# Designing a minibinder against a gamma-glutamylcyclotransferase family protein

The target is a gamma-glutamylcyclotransferase family protein from Hyphomicrobiales.

Target sequence: MRIFAFGTLKKGYALHDEGLSDAEFLGNYRTVQRFPMLIAGSWFAPMMLDAPGKGLRVKGELYNIAESKLPLLDALESVGSPGHFRKSIQVCRDDGSETGWAFAFLKSPDLAIPVHSGYLDEYTDGRFVPPWERQK

Starting binder sequence: QEKLLKLSAFYFELFQEFEKLTVELIEKYGFKLEKMTYEEFFEFAQKFFKKKGMSNFDKDEENGFLLISELSFRLLKKRIAYLKRKAQ

In silico complex, binder last:
């Protein structure tokens, strides 16, 4: 199964080791459609909103995982709470080659409160507060 | 497709219950958890889930329990390391 990592699952970001450390890296890709992607919420999370056609074409990383690992990623990305979605989207390389489908973790626009950025094409923000730092 | 969605919901439930276990362990043992082995953590997890009536898993559910247990242990270690750095 193909996973498009645009946020904290990207290599060198907070949740990569927990989610994708054993995954096969397939390369750098971007969304075919535009999406609103921004920094939002109390923990400064990168959120790609389920509103295709707005925002920018988002850069990310493509991974191949075993099907048996998908529920683990869903749990890590809170797919079970309202407004947290796993969606199939089209991605391609920067030159438009190798267009194909991949899962990405999108959020309802309702979750993007407060907003800490404009629309982004790449997640590089350093403010994300990971789950293990959220006590009390 | 639908099987995967049901399994994802189960994994999410497991993750929430493992977070409760993690809170209990931190309260009881504090920084001693730094030296806890995965085998010790797993034994605590099995007892905790048995008390909750979450046992007698099928093969897919058992696989999920093992994976979420390993994830939860890694997150516990990160949390203990973080708390120790804050205490310095």
């Amino acid at each position: 199964m193909r996973i498009f990592a645009f946020g904290t699952l990207k290599k060198g970001y907070a949740l990569h080791d927990e989610g994708l450390s054993d995954a096969e890296f397939l390369g750098n890709y971007r969304t075919v459609q535009r999406f609103p992607m921004l920094i939002a919420g109390s923990w400064f999370a990168p959120m790609m909103l389920d509103a295709p056609g707005k925002g920018l074409r988002v850069k990310g990383e493509l991974y191949n995982i075993a099907e048996s690992k998908l529920p683990l990623l869903d749990a890590l990305e809170s797919v079970g709470s309202p407004g947290h979605f796993r969606k199939s989207i089209q991605v391609c390389r920067d030159d438009g080659s190798e267009t194909g489908w991949a899962f990405a973790f999108l959020k309802s626009p309702d979750l993007a409160i407060p907003v800490h950025s404009g629309y982004l094409d790449e997640y590089t923000d350093g403010r994300f507060v990971p789950p293990w730092e959220r006590q009390k | 497709q639908e099987k995967l969605l049901k399994l994802s919901a189960f994994y999410f439930e497991l993750f929430q219950e493992f977070e409760k276990l993690t809170v209990e362990l931190i309260e009881k043992y504090g920084f001693k958890l730094e030296k806890m082995t995965y085998e010790e953590f797993f034994e605590f997890a099995q007892k905790f889930f048995k008390k909750k009536g979450m046992s007698n898993f099928d093969k897919d559910e058992e696989n999920g329990f093992l994976l979420i247990s390993e994830l939860s242990f890694r997150l516990l270690k990160k949390r203990i390391a973080y708390l120790k750095r804050k205490a310095q």

All structures and binding effects described here are computed predictions, not measurements.

## 1. L67P

In this model, L67P appears to leave the binder far worse at binding than the template, the best design so far and here the starting sequence. Binder L67, in helix 4, only grazes target S68, yet with proline the binder cannot be placed reliably. Proline lacks the backbone NH that a helix uses for hydrogen bonding, so the likely cause is a distorted helix.

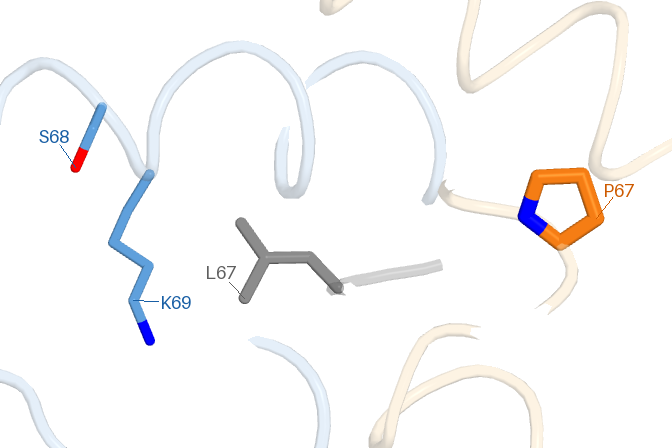
L67P laid onto the template's pose near target S68 and K69, with the old side chain gray, the new one orange and target residues blue. Only one of the repeated predictions is pictured each time, with dashes for its possible hydrogen bonds; the text goes by what most predictions agree on, which may be fewer bonds.

## 2. S8D

Design S8D is predicted to behave much like the template, which is retained. Binder S8, in helix 1, packs against target D74 and hydrogen-bonds to it. Aspartate puts a like charge beside D74 but forms a salt bridge with target R86, while several contacts shift elsewhere. The repulsion and attraction may roughly cancel.

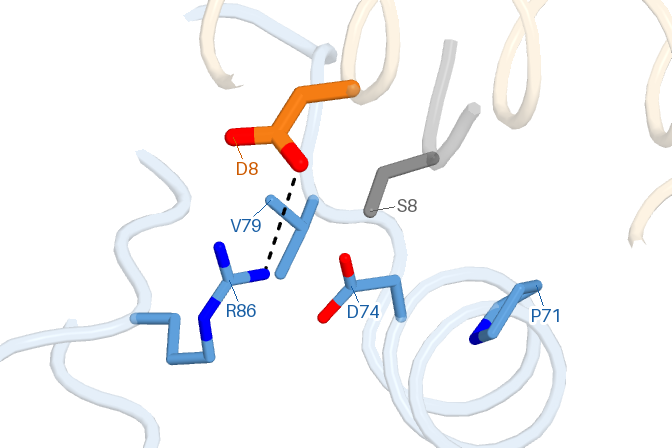
S8D with target P71, D74, V79 and R86.

## 3. L71A

The binder bearing L71A is predicted to stick to the target far less well than the template. Binder L71, in helix 4, rests against target E18, whereas the alanine design has no dependable binding arrangement. Shortening the side chain probably removes packing that seats this helix. Leucine stays.

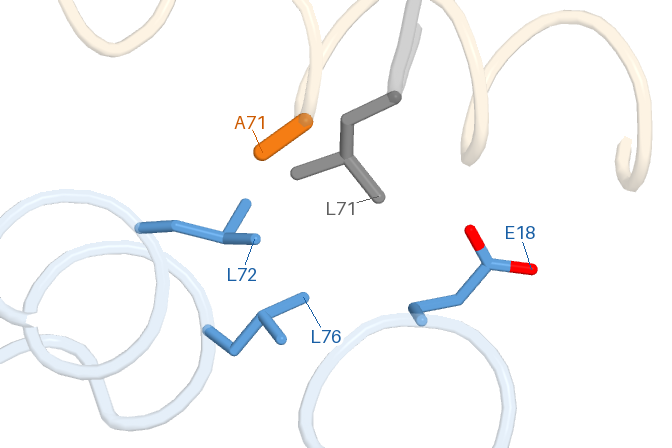
L71A with target E18, L72 and L76.

## 4. L75F

If L75F is made, the binder is expected to bind better. Binder L75, in helix 4, lies against target E18 and W132. Phenylalanine keeps both contacts and also reaches target P131, whose backbone gains a hydrogen bond from binder R79. A broad aromatic face suits proline and tryptophan rings and probably fills this site more fully. This design becomes the template.

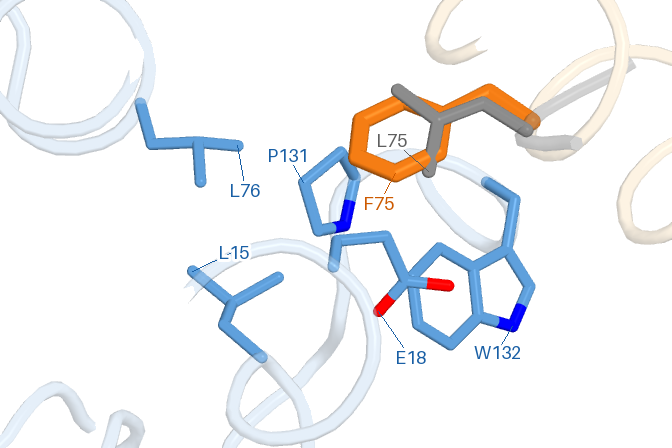
L75F with target L15, E18, L76, P131 and W132.

## 5. K78F

As a variant of the template, K78F is a far weaker binder in the prediction and is discarded. Binder K78, in helix 4, forms a salt bridge with target E18 and leans on target W132. With phenylalanine, no convincing complex emerges. The rigid ring cannot supply the charge and may fit poorly where the flexible lysine lies.

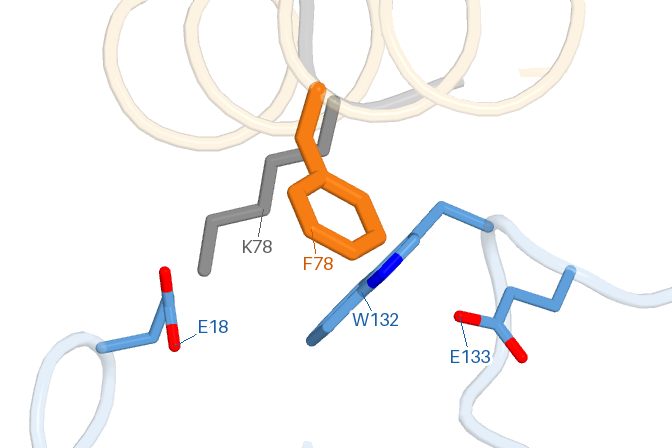
K78F laid onto the template's pose, with target E18, W132 and E133.

## 6. F75I

Swapped into the template, F75I impairs predicted binding. Of phenylalanine's target partners, E18, P131 and W132, isoleucine keeps only W132. Binder L71 also loses contact with target L76, and binder R74 its salt bridge to E18. Hydrophobicity alone seems insufficient: isoleucine branches near the backbone and lacks the ring's reach. F75 is kept.

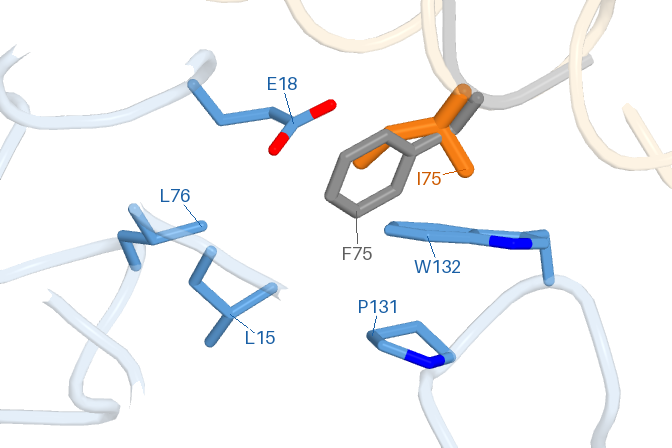
F75I with target L15, E18, L76, P131 and W132.

## 7. E19Y

In this model, E19Y appears to leave binding no better or worse, and it is not adopted. Binder E19, in helix 1, forms a salt bridge with target K136. Tyrosine instead packs against K136 and hydrogen-bonds to its backbone. Meanwhile, binder R79 moves its backbone hydrogen bond from target P131 to W132, and binder F12 loses target G80. The exchange seems about even.

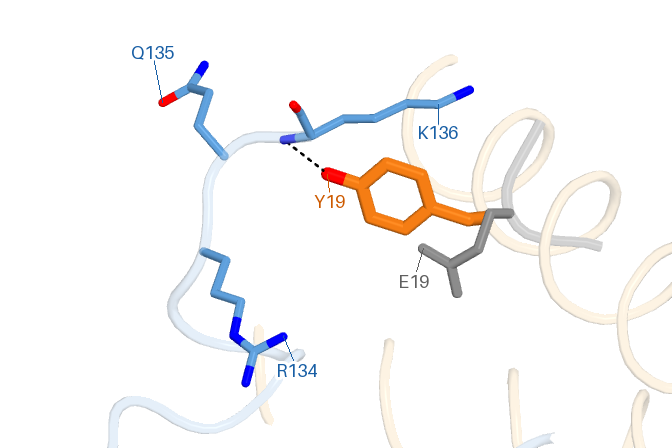
E19Y with target R134, Q135 and K136.

## 8. K78G

Design K78G behaves as a severely compromised binder in the prediction. Glycine loses the salt bridge to target E18 and scarcely reaches target W132, and binder L71 parts from target L76. Glycine may also loosen the helix. Since both a large ring and the absence of a side chain fare badly, lysine's combination of charge and length probably matters. It stays in the template.

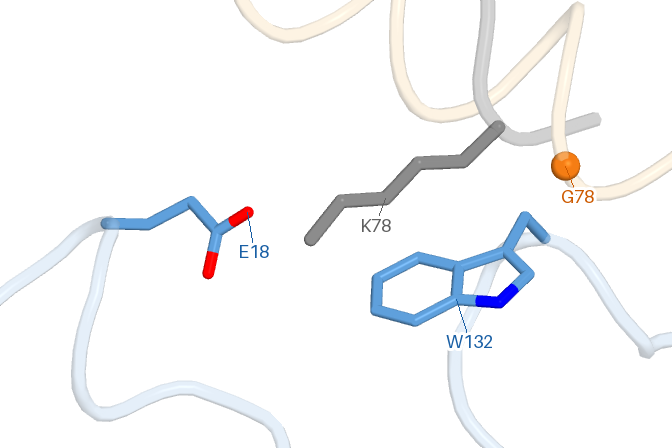
K78G with target E18 and W132.

## 9. S8W

The binder bearing S8W is expected to hold the target far more weakly than the template does, so serine remains. Tryptophan still touches target D74, but without the hydrogen bond. Along helix 1, binder L4 loses target E67, and binder F12 loses target S78 and G80. Aspartate is tolerated without that hydrogen bond, so bulk displacing the helix is the likelier explanation.

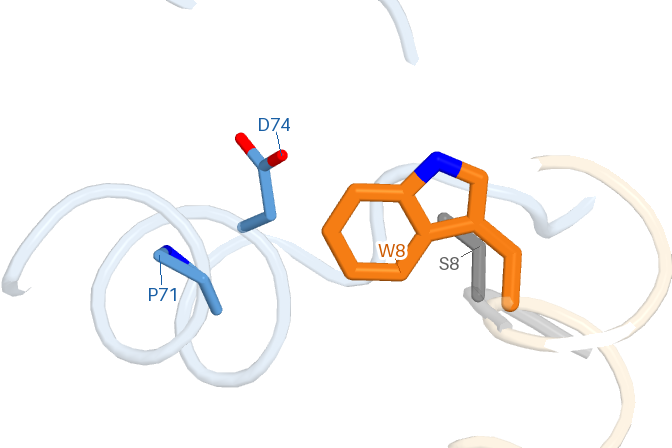
S8W with target P71 and D74, the old binder laid onto the new pose.

## 10. F15K

With F15K, the binder is predicted to bind better, and the mutation joins L75F in the template. Binder F15, in helix 1, only brushes target A75, whereas lysine packs against it. Its flexible hydrocarbon stem may settle where a rigid ring cannot, leaving the charged tip in water. No new salt bridge appears.

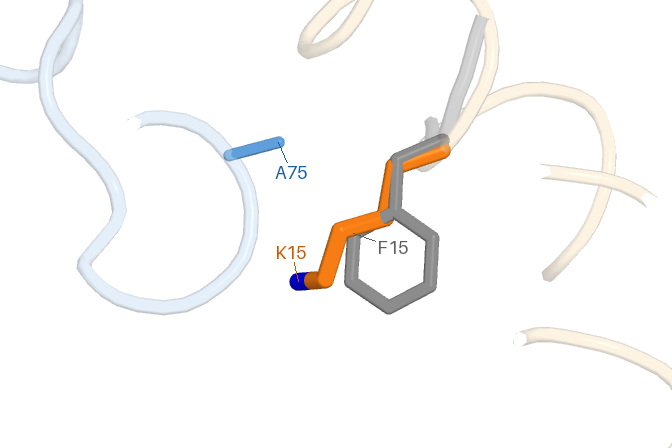
F15K with target A75.

## 11. R79L

Relative to the template, R79L is computed to be a far weaker binder and is dropped. Binder R79, in helix 4, lies against target W132 and hydrogen-bonds to the backbone of target P131. Leucine preserves the packing, but its side chain cannot donate a hydrogen bond. This suggests that arginine's polar tip is an important anchor.

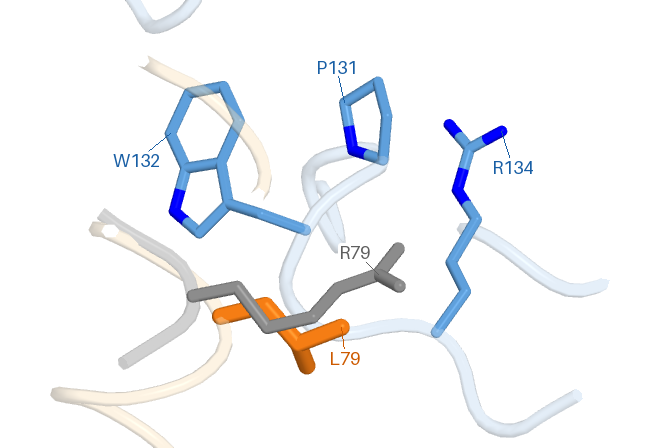
R79L with target P131, W132 and R134.

## 12. E19L

Introduced into the template, E19L does not appreciably alter predicted binding, so glutamate stays. The salt bridge to target K136 disappears, and leucine finds no lasting contact in its place. With glutamate, tyrosine and leucine all comparable, this bridge seems to contribute little, perhaps because K136 ends the target chain and is likely to be mobile.

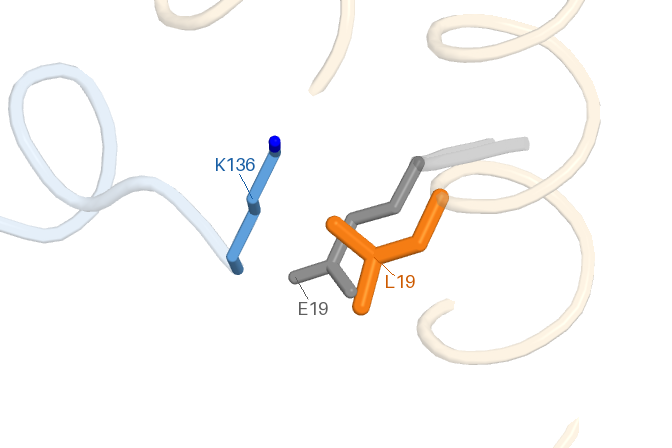
E19L with target K136.

## 13. Y82H

In this model, Y82H appears to leave the binder about as effective as before. Tyrosine and histidine at this helix 4 position both rest against target E133. Either flat ring apparently provides enough surface, with no evident need for the tyrosine hydroxyl. The template keeps Y82.

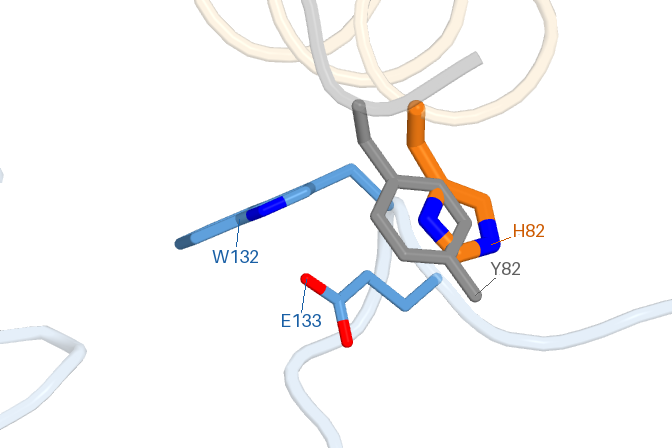
Y82H with target W132 and E133.

## 14. K15V

Design K15V is predicted to be a poorer binder than the template, and lysine is retained. Packing against target A75 dwindles to a glancing touch, as with phenylalanine. Valine is probably too short and phenylalanine too rigid, which would explain the advantage of a long, flexible side chain.

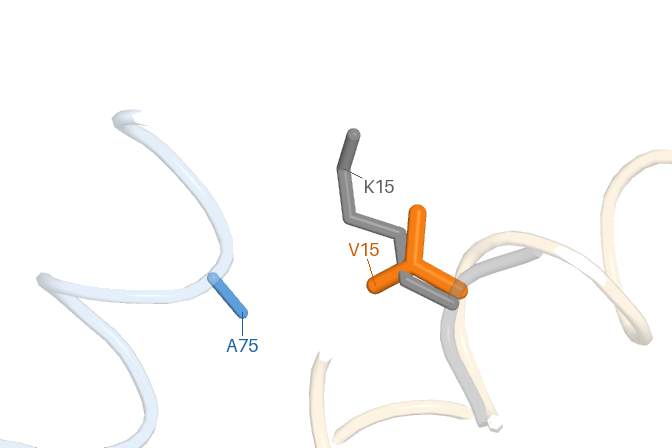
K15V with target A75.

## 15. R74K

The binder bearing R74K is modelled to stick about as well as the template, which is unchanged. Binder R74, in helix 4, packs against target E18 and forms a salt bridge with it, while lysine makes no persistent target contact. This bridge therefore looks dispensable, and its loss is unlikely to explain the F75I result. Binder R74 and K78 share a partner but need not matter equally.

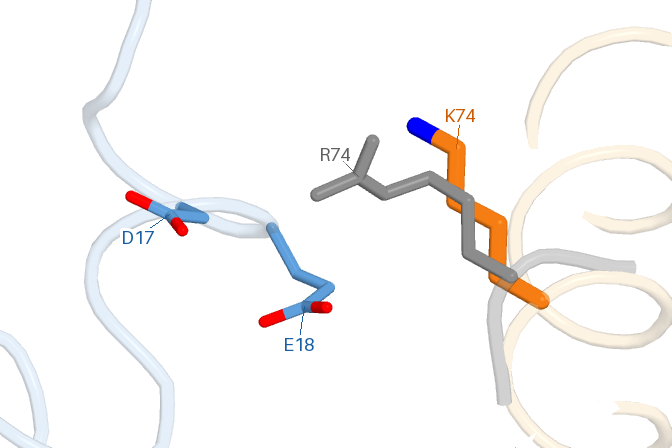
R74K with target D17 and E18.

## 16. L5E

If L5E is made, the binder is expected to bind better, and this mutation enters the template. Neither leucine nor glutamate at this helix 1 position touches the target consistently, so the contacts do not explain the gain. One possibility is that glutamate suits an exposed site near the helix's N-terminus, where negative charge complements the helix dipole.

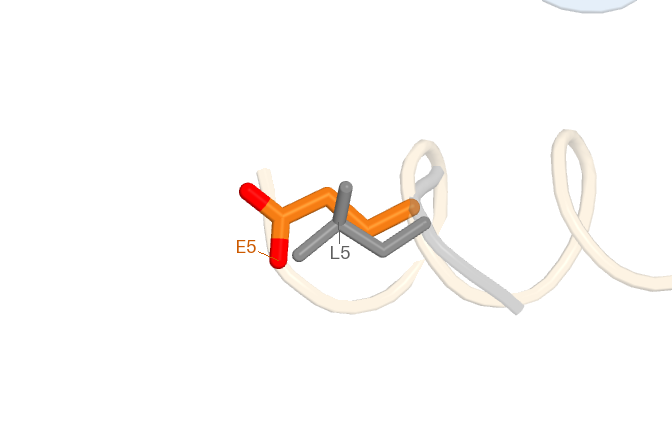
L5E, with no target residue close enough to be drawn.

## 17. F12L

As a variant of the template, F12L is predicted to be about equally effective and is not carried forward. Binder F12, in helix 1, covers target loop residues S78, G80 and S81, while leucine touches only G80. Elsewhere, binder L4 gains packing with target L70, and binder R79 a hydrogen bond to the target P131 backbone. These gains may compensate, or full coverage of the loop may be unnecessary.

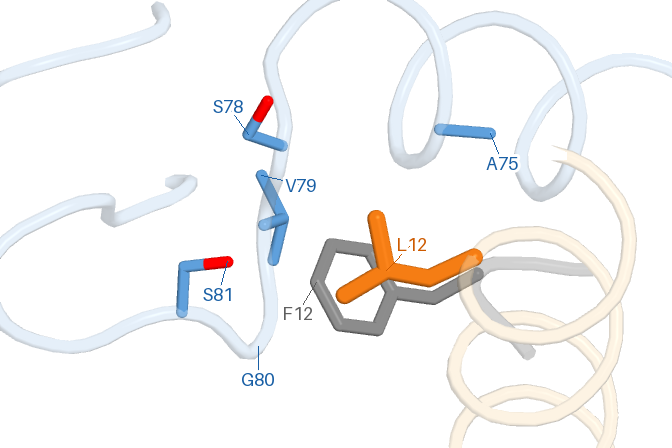
F12L with target A75, S78, V79, G80 and S81.

## The best design and what the target favors

The best design is L5E+F15K+L75F. It is predicted to bind far better than the starting sequence, and its interface is modelled with confidence.

Final binder sequence: QEKLEKLSAFYFELKQEFEKLTVELIEKYGFKLEKMTYEEFFEFAQKFFKKKGMSNFDKDEENGFLLISELSFRFLKKRIAYLKRKAQ

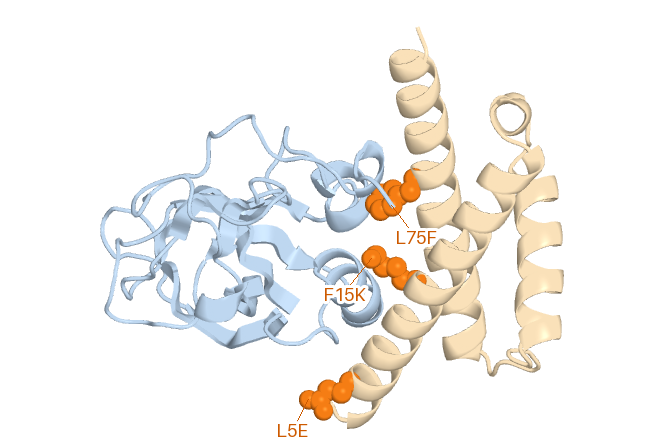
The final complex, with the target pale blue, the binder pale orange and the L5E+F15K+L75F side chains as orange spheres.

Binder helices 1 and 4 carry the interface. On helix 4, the predictions favor a substantial hydrophobic side chain at 71, against target E18 and L76, and an aromatic ring at 75, spanning target E18, P131 and W132. They also favor lysine at 78, pairing with E18, and arginine at 79, which in the final design hydrogen-bonds to the target backbone at W132 and R134. Both of these long side chains also lie against W132.

On helix 1, the predictions favor a small polar residue at 8, beside target D74, and a long, flexible one such as lysine at 15, against target A75. Glutamate is preferred over leucine at 5, away from the target. Binder L4, L7 and Y11 line the target helix bearing E67, P71 and L72, and binder V23 meets target K136, but none of these four is varied. Binder positions 12, 19, 74 and 82 tolerate the replacements tried.

The predictions argue against proline at binder position 67, bulk at 8, shorter or β-branched replacements at 15, 71 and 75, and giving up the charged side chains at 78 and 79.